Shaping a minibinder for the N-acyltransferase YncA

How does a small helical protein hold on to a surface that is partly oily and partly charged? This site on the N-acyltransferase YncA sets hydrophobic side chains among acidic and basic ones, so a binder must cover the first kind without stranding the second away from water.

The target sequence: MVIRKAEIKDLKELLEIYNYEVKYGVSTLDLKLKTMKEREEWFYMHNVDNHPLFVAEVDNCVSGYASLSSYREKEAYKTTVELSIYIGEDYRKKGIASALMEFILDEAKKDERIHTVVSVITAGNEASRRLHEKFGFEFCGTIKEVGMKFGEYRDIENYRLGV

The starting binder, 81 residues long: GKKEAEEFLKKFVKRALKLLRALFAGELPPDADKTYKELKEELKKSKMLDKNSRDTPEYMLKRIKEEIEERKKKRAAGGGN

Predicted structure:
């Protein structure tokens, strides 16, 4: 397994991994599939500023990715970034999420422009909860029934890590 | 230093993305060629960016050039008497 900075050639796999979760999962509460152009715009907002984007390669395939992105638009939030980790459907339970988490948090600790990492996960994802606990994230509370997906209201659980 | 490099990169990406979004919507801004040339010269002259920081700007410049040419091609193909 190789973890490296995302490149434009990864764009198709980055889109497919995310859109799988849009269509079938609750890891994102996006309801509409992203287009390639929308994903390309998202890509250009990364690996600039304090917003890294890394992919994990397994057998020359992109198996997952991790990103730090804007938390909120107001300038006062500039030192806070939001973590996202997504693993391709065929690559789960292979330690890839843990490897990506370790790598991107190490990058965050090296970046003086980052003070706080926030992670927002849909409630009921025990694997994600355990992963965040493993890396020392502080649980910051549940906001109940803020999303609706697959005919059910969804709670979100907020986590933070100081770096 | 690093702060100036960060500010340059942020301004570059914001300006490049604004142009690219217009092109993706099928528009051809009248200053598109000028903006492309300015962005290209700014990146070429930048001594503050390391080579790793140039990846995204380089991807954006290449894409902007492609989209400008595509818009021009479509406008020429739609031309009439």
């Amino acid at each position: 397994m190789v973890i490296r900075k995302a490149e434009i050639k990864d764009l198709k796999e980055l889109l497919e991994i995310y859109n799988y979760e849009v269509k079938y999962g609750v890891s994102t509460l996006d309801l509409k599939l992203k287009t390639m152009k929308e994903r390309e715009e998202w890509f250009y907002m990364h690996n600039v500023d304090n917003h890294p984007l890394f992919v994990a390669e397994v057998d020359n395939c992109v198996s997952g990715y991790a990103s730090l992105s804007s938390y909120r638009e107001k300038e006062a939030y500039k030192t806070t970034v939001e973590l996202s980790i997504y693993i391709g459907e065929d690559y789960r339970k292979k330690g890839i999420a843990s490897a990506l988490m370790e790598f991107i948090l190490d990058e965050a600790k090296k970046d003086e422009r980052i003070h706080t990492v926030v992670s927002v996960i849909t409630a009921g994802n025990e694997a994600s909860r355990r992963l965040h606990e493993k890396f020392g994230f502080e649980f910051c509370g549940t906001i109940k029934e803020v999303g609706m997906k697959f005919g059910e209201y969804r709670d979100i659980e907020n986590y933070r890590l100081g770096v | 230093g690093k702060k100036e490099a960060e500010e340059f990169l942020k301004k570059f990406v914001k300006r490049a993305l604004k142009l690219l979004r217009a092109l993706f919507a099928g528009e051809l801004p009248p200053d598109a060629d000028k903006t492309y040339k300015e962005l290209k010269e700014e990146l070429k002259k930048s001594k503050m960016l390391d080579k790793n920081s140039r990846d995204t700007p380089e991807y954006m410049l290449k894409r902007i050039k492609e989209e400008i040419e595509e818009r021009k091609k479509k406008r020429a193909a739609g031309g009439g008497n």

All structures and binding changes here come from a model's computed assessment of each variant's interface, not from experiment. The binder's first and third helices face a target helix carrying K37, E40, E41 and Y44, and the following loop with V48 and D49. Each design is compared with the template, the best binder so far. Mutations are always in the binder.

After L9I, how well does this binder bind? Prediction: probably about as well as before. Leucine in the first helix rests against target V48, and isoleucine does too. The two are equally large and oily, which may explain the tie. The template stays.

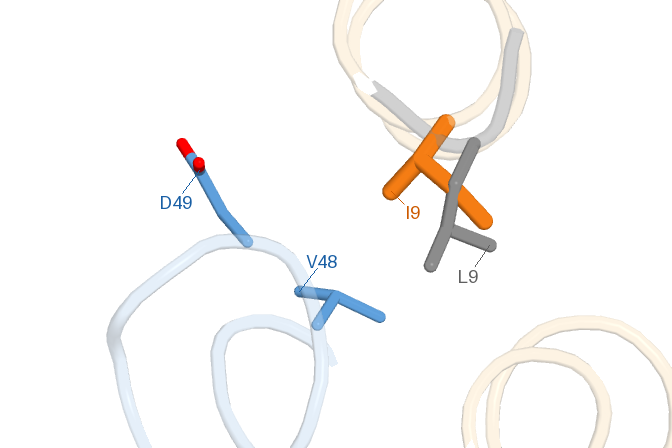
L9I near target V48 and D49, with the old side chain gray, the new one orange and target residues blue. Only one of the repeated predictions is pictured each time, with dashes for its possible hydrogen bonds; a bond that most other predictions lack is treated as absent in the text.

Imagine a version that differs from the template only by L9K, E42A and R71E. How would its affinity compare? Prediction: far lower. The model cannot place this binder reliably, so there are no new contacts to read. L9 lay against target V48, while binder E42 and R71 had no lasting contact. We cannot single out a cause, and all three mutations are dropped.

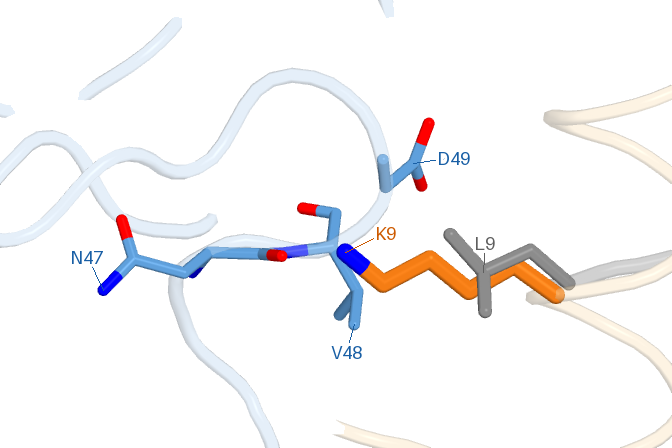
L9K near target N47, V48 and D49, with the variant laid onto the earlier design's pose.

Does K10Y improve binding? Prediction: yes. The lysine lay against target D49 but also near target K78, another positive charge. Tyrosine keeps the D49 contact without that repulsion, a plausible source of the gain. Elsewhere, binder V13 meets target Y44, and binder E67 forms a salt bridge with target K37. This becomes the template.

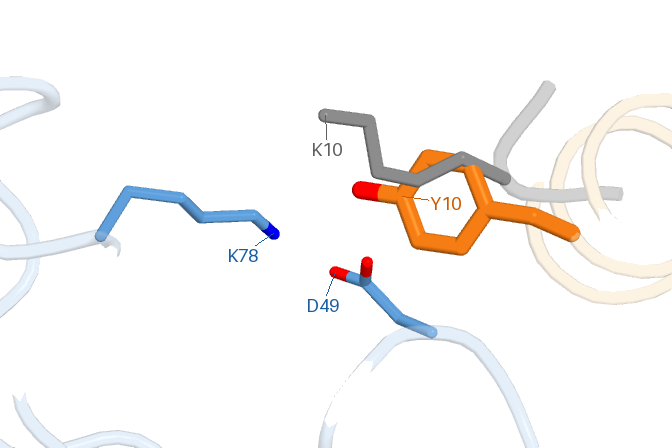
K10Y beside target D49 and K78.

Is binding better after Y10K, R21K and K73R, or not? Prediction: not better; unchanged. The returning lysine bridges to target D49 but again approaches target K78. Binder K21 still touches target E41, though without arginine's salt bridge, and position 73 stays clear of the target. Gains and losses may cancel. The template keeps Y10.

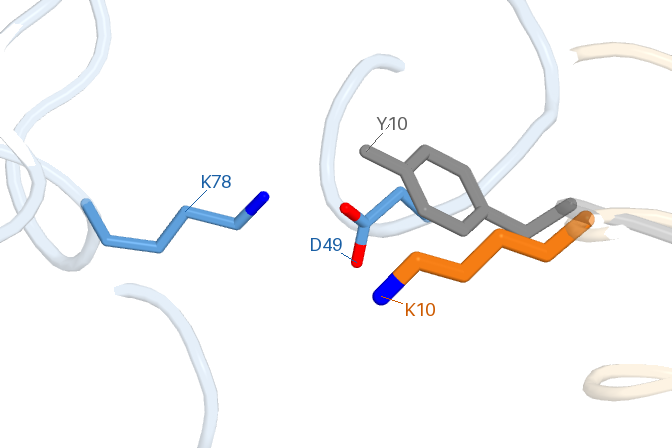
Y10K beside target D49 and K78.

With Y10K, P57Y and R71Q, how well does the binder bind? Prediction: probably better than before. K10 touches target D49, this time without crowding target K78. In the third helix, Y57 grazes target Y44, H46 and V48, where proline made no stable contact, and Q71 removes a positive charge near target K37.

The interface also shifts: binder L17 reaches target M45 and binder N52 hydrogen-bonds to the backbone of target A6, while some contacts with target Y44 and E40 lapse. Less repulsion or a better seated helix could explain the gain, but neither is tested alone. The new template is the starting binder plus P57Y and R71Q.

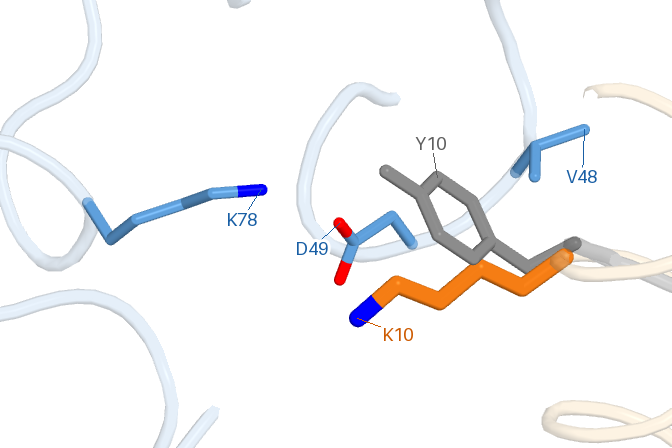
Y10K with target V48, D49 and K78.

Suppose we change only K10W, M60V and R63Y. How would affinity compare? Prediction: far lower, with no dependable bound arrangement. The old side chains met target D49, Y44 and E40 respectively, the last through a salt bridge. Two charges give way to bulky rings and a long side chain to a short one, but we cannot divide the blame. None is kept.

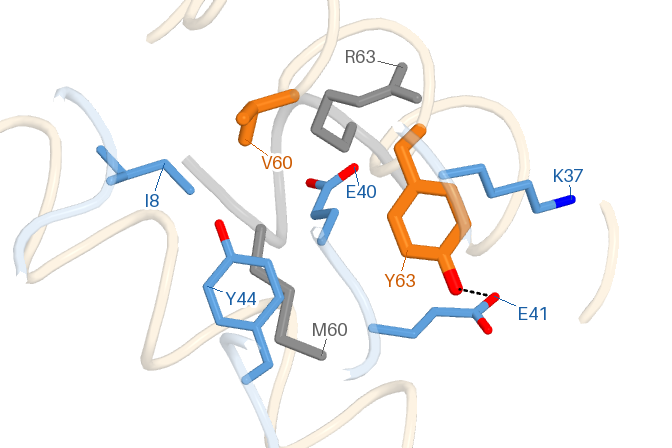
R63Y and M60V with target I8, K37, E40, E41 and Y44.

Does R21Y improve binding? Prediction: no, it makes binding much worse. Arginine lay along target E41 and paired with its charge; tyrosine scarcely reaches it. Lysine also lacked the salt bridge in an earlier design that held level, but kept the contact and the charge. A long, positive side chain therefore seems to suit this spot, and R21 stays.

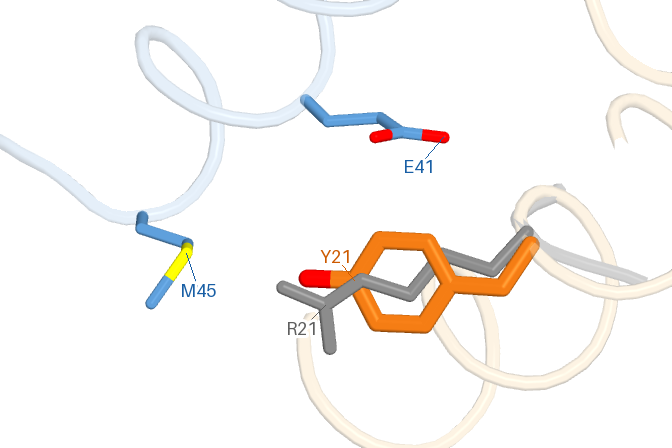
R21Y near target E41 and M45.

Is binding better after L9Y, or not? Prediction: it is worse. Leucine sat against target V48, whereas tyrosine only brushes it. The rigid ring probably cannot settle where leucine and isoleucine both fit. The template is unchanged.

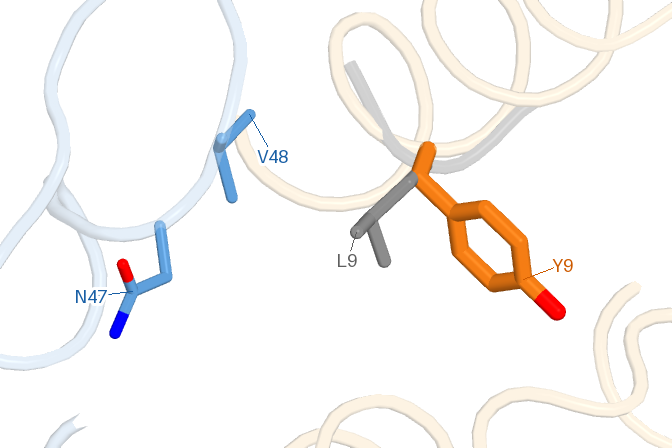
L9Y near target N47 and V48.

After K3P, R21K and Y59R, how well does it bind? Prediction: probably far less well. Position 3 is away from the target before and after, though proline can disturb a helix. K21 gives up the salt bridge to target E41, and R59 puts a charged side chain against oily target I8, where tyrosine lay. Binder L17, N52 and T56 also lose contacts. Any of the three mutations could contribute, and we keep none.

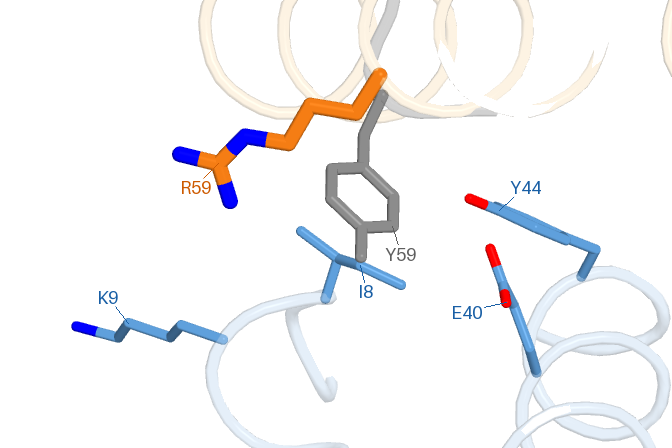
Y59R with target I8, K9, E40 and Y44.

Picture the template with M60V alone. How would its affinity compare? Prediction: far lower. Both side chains touch target Y44, so contacts explain little, although binder L17 loses target E41 while binder Y57 gains a hydrogen bond to the Y44 backbone. Short, branched valine probably covers the ring less well and is less comfortable in a helix. It could also account for the earlier loss with K10W and R63Y. M60 stays.

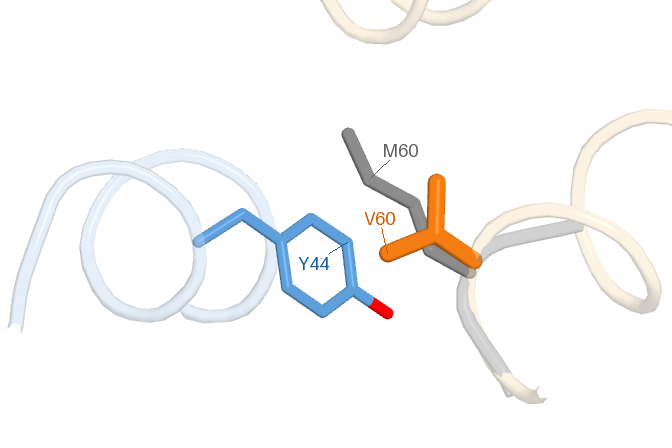
M60V against target Y44.

Does F24Y improve binding? Prediction: no, it is roughly neutral. Either ring lies against target K37 and E41, and the added hydroxyl hydrogen-bonds to target E40. Such a bond may merely replace one made with water. The template keeps F24.

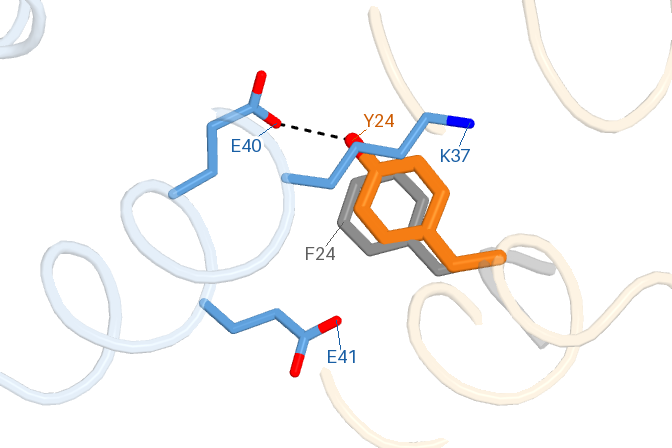
F24Y with target K37, E40 and E41.

Is binding better after R63H, or not? Prediction: no better, and no worse. Histidine remains against target E40, exchanging the salt bridge for a hydrogen bond, while binder E67 loses its pairing with target K37. A polar partner for E40 appears sufficient. R63 is retained.

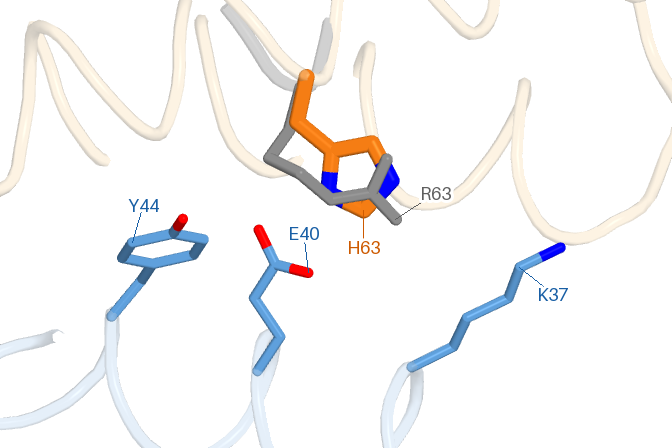
R63H with target K37, E40 and Y44.

After E67V, how well does the binder bind? Prediction: probably about as well as before. Glutamate formed a salt bridge with target K37, and valine makes no lasting contact. Either that bridge is worth little, or the closer contact of binder Y57 with target Y44 and V48 compensates. The template stays.

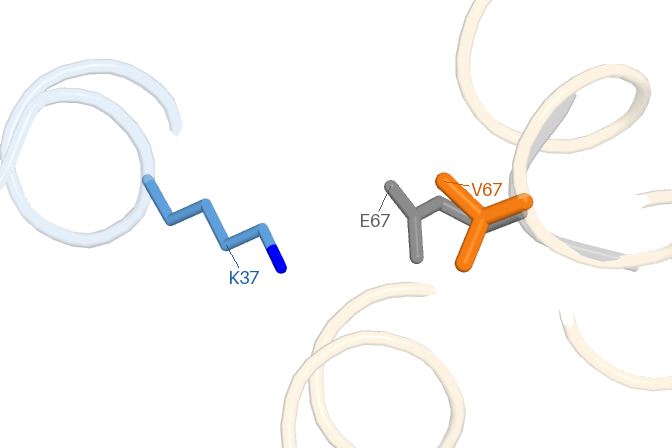
E67V near target K37.

Imagine changing nothing but L9K. How would affinity compare? Prediction: higher. Lysine preserves leucine's contact with target V48 and adds a hydrogen bond to the backbone of target N47. Binder E6 also bonds to the backbone of target D49, though binder L17 leaves target Y44. Lysine's carbon chain seems to serve the oily contact while its tip suits the polar loop. The early loss involving L9K thus probably reflects E42A, R71E or the different template. This becomes the new template.

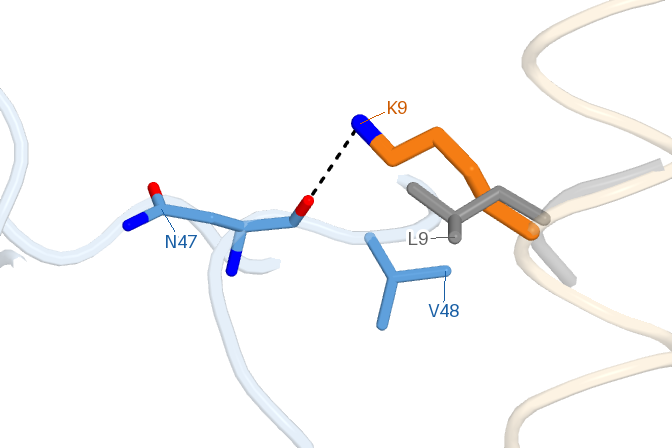
L9K beside target N47 and V48.

Does K9R improve binding? Prediction: no, it is roughly neutral. Arginine stays against target V48 but lacks the bond to target N47, and binder E6 sits near the like charge of target D49. Since predicted binding holds, a long, flexible, positive side chain may matter more than that particular bond. K9 remains.

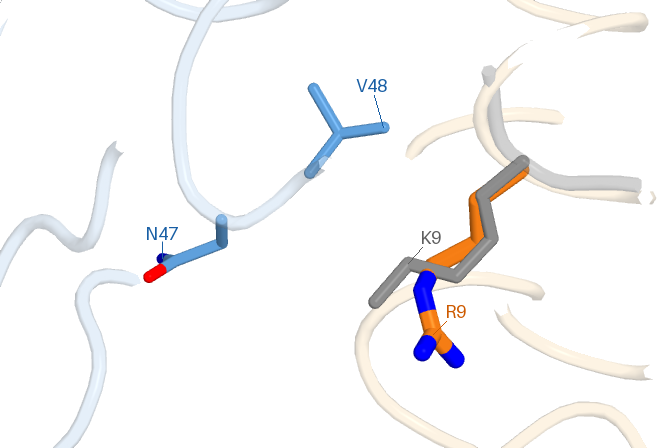
K9R beside target N47 and V48.

Is binding better after F24R, or not? Prediction: essentially unchanged. Phenylalanine lay against target K37 and E41. Arginine forms salt bridges with target E40 and E41 and bonds to the K37 backbone, but also approaches that lysine's positive charge. Meanwhile, binder R21 and R63 lose close contact with target E41 and E40. The arginines may be competing for the same partners. F24 is kept.

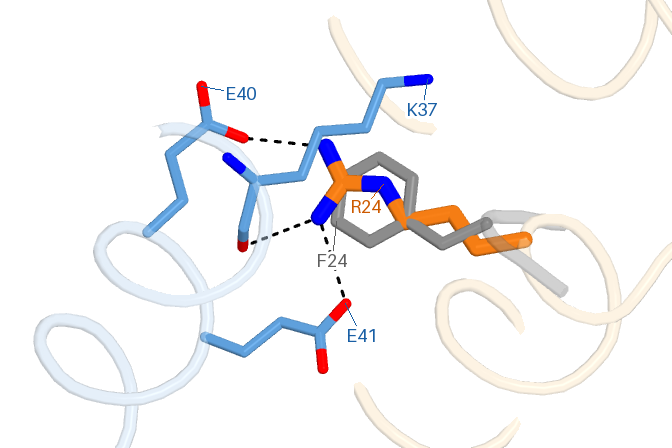
F24R with target K37, E40 and E41.

The best design overall carries L9K, P57Y and R71Q. It is predicted to bind far better than the starting binder, and its interface is modelled with confidence.

Its sequence: GKKEAEEFKKKFVKRALKLLRALFAGELPPDADKTYKELKEELKKSKMLDKNSRDTYEYMLKRIKEEIEEQKKKRAAGGGN

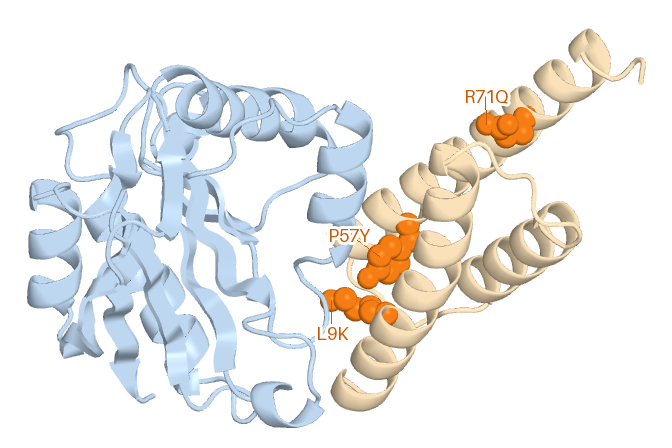
The final complex, with the target pale blue, the binder pale orange and side chains that differ from the start as orange spheres.

So what does this target want? The predictions favor hydrophobic cover for target Y44, supplied by binder L20 and especially M60, and arginine at binder 21 facing target E41. At binder 9 they favor lysine or arginine, lying along target V48. Binder L17, T56 and Y59 cover target M45, F43 and I8, although none is tested alone. Y57 and Q71 are favored as a pair, and tyrosine at 10 helps in the starting binder, though the best design has lysine.

There is more freedom around target K37 and E40: binder 24 accepts phenylalanine, tyrosine or arginine, 63 accepts arginine or histidine, and 67 can do without its charge. Extra polar bonds from position 24 bring no predicted gain. The predictions argue against valine at 60 and tyrosine at 9 or 21, and more tentatively against placing positive charges near target K37 or K78.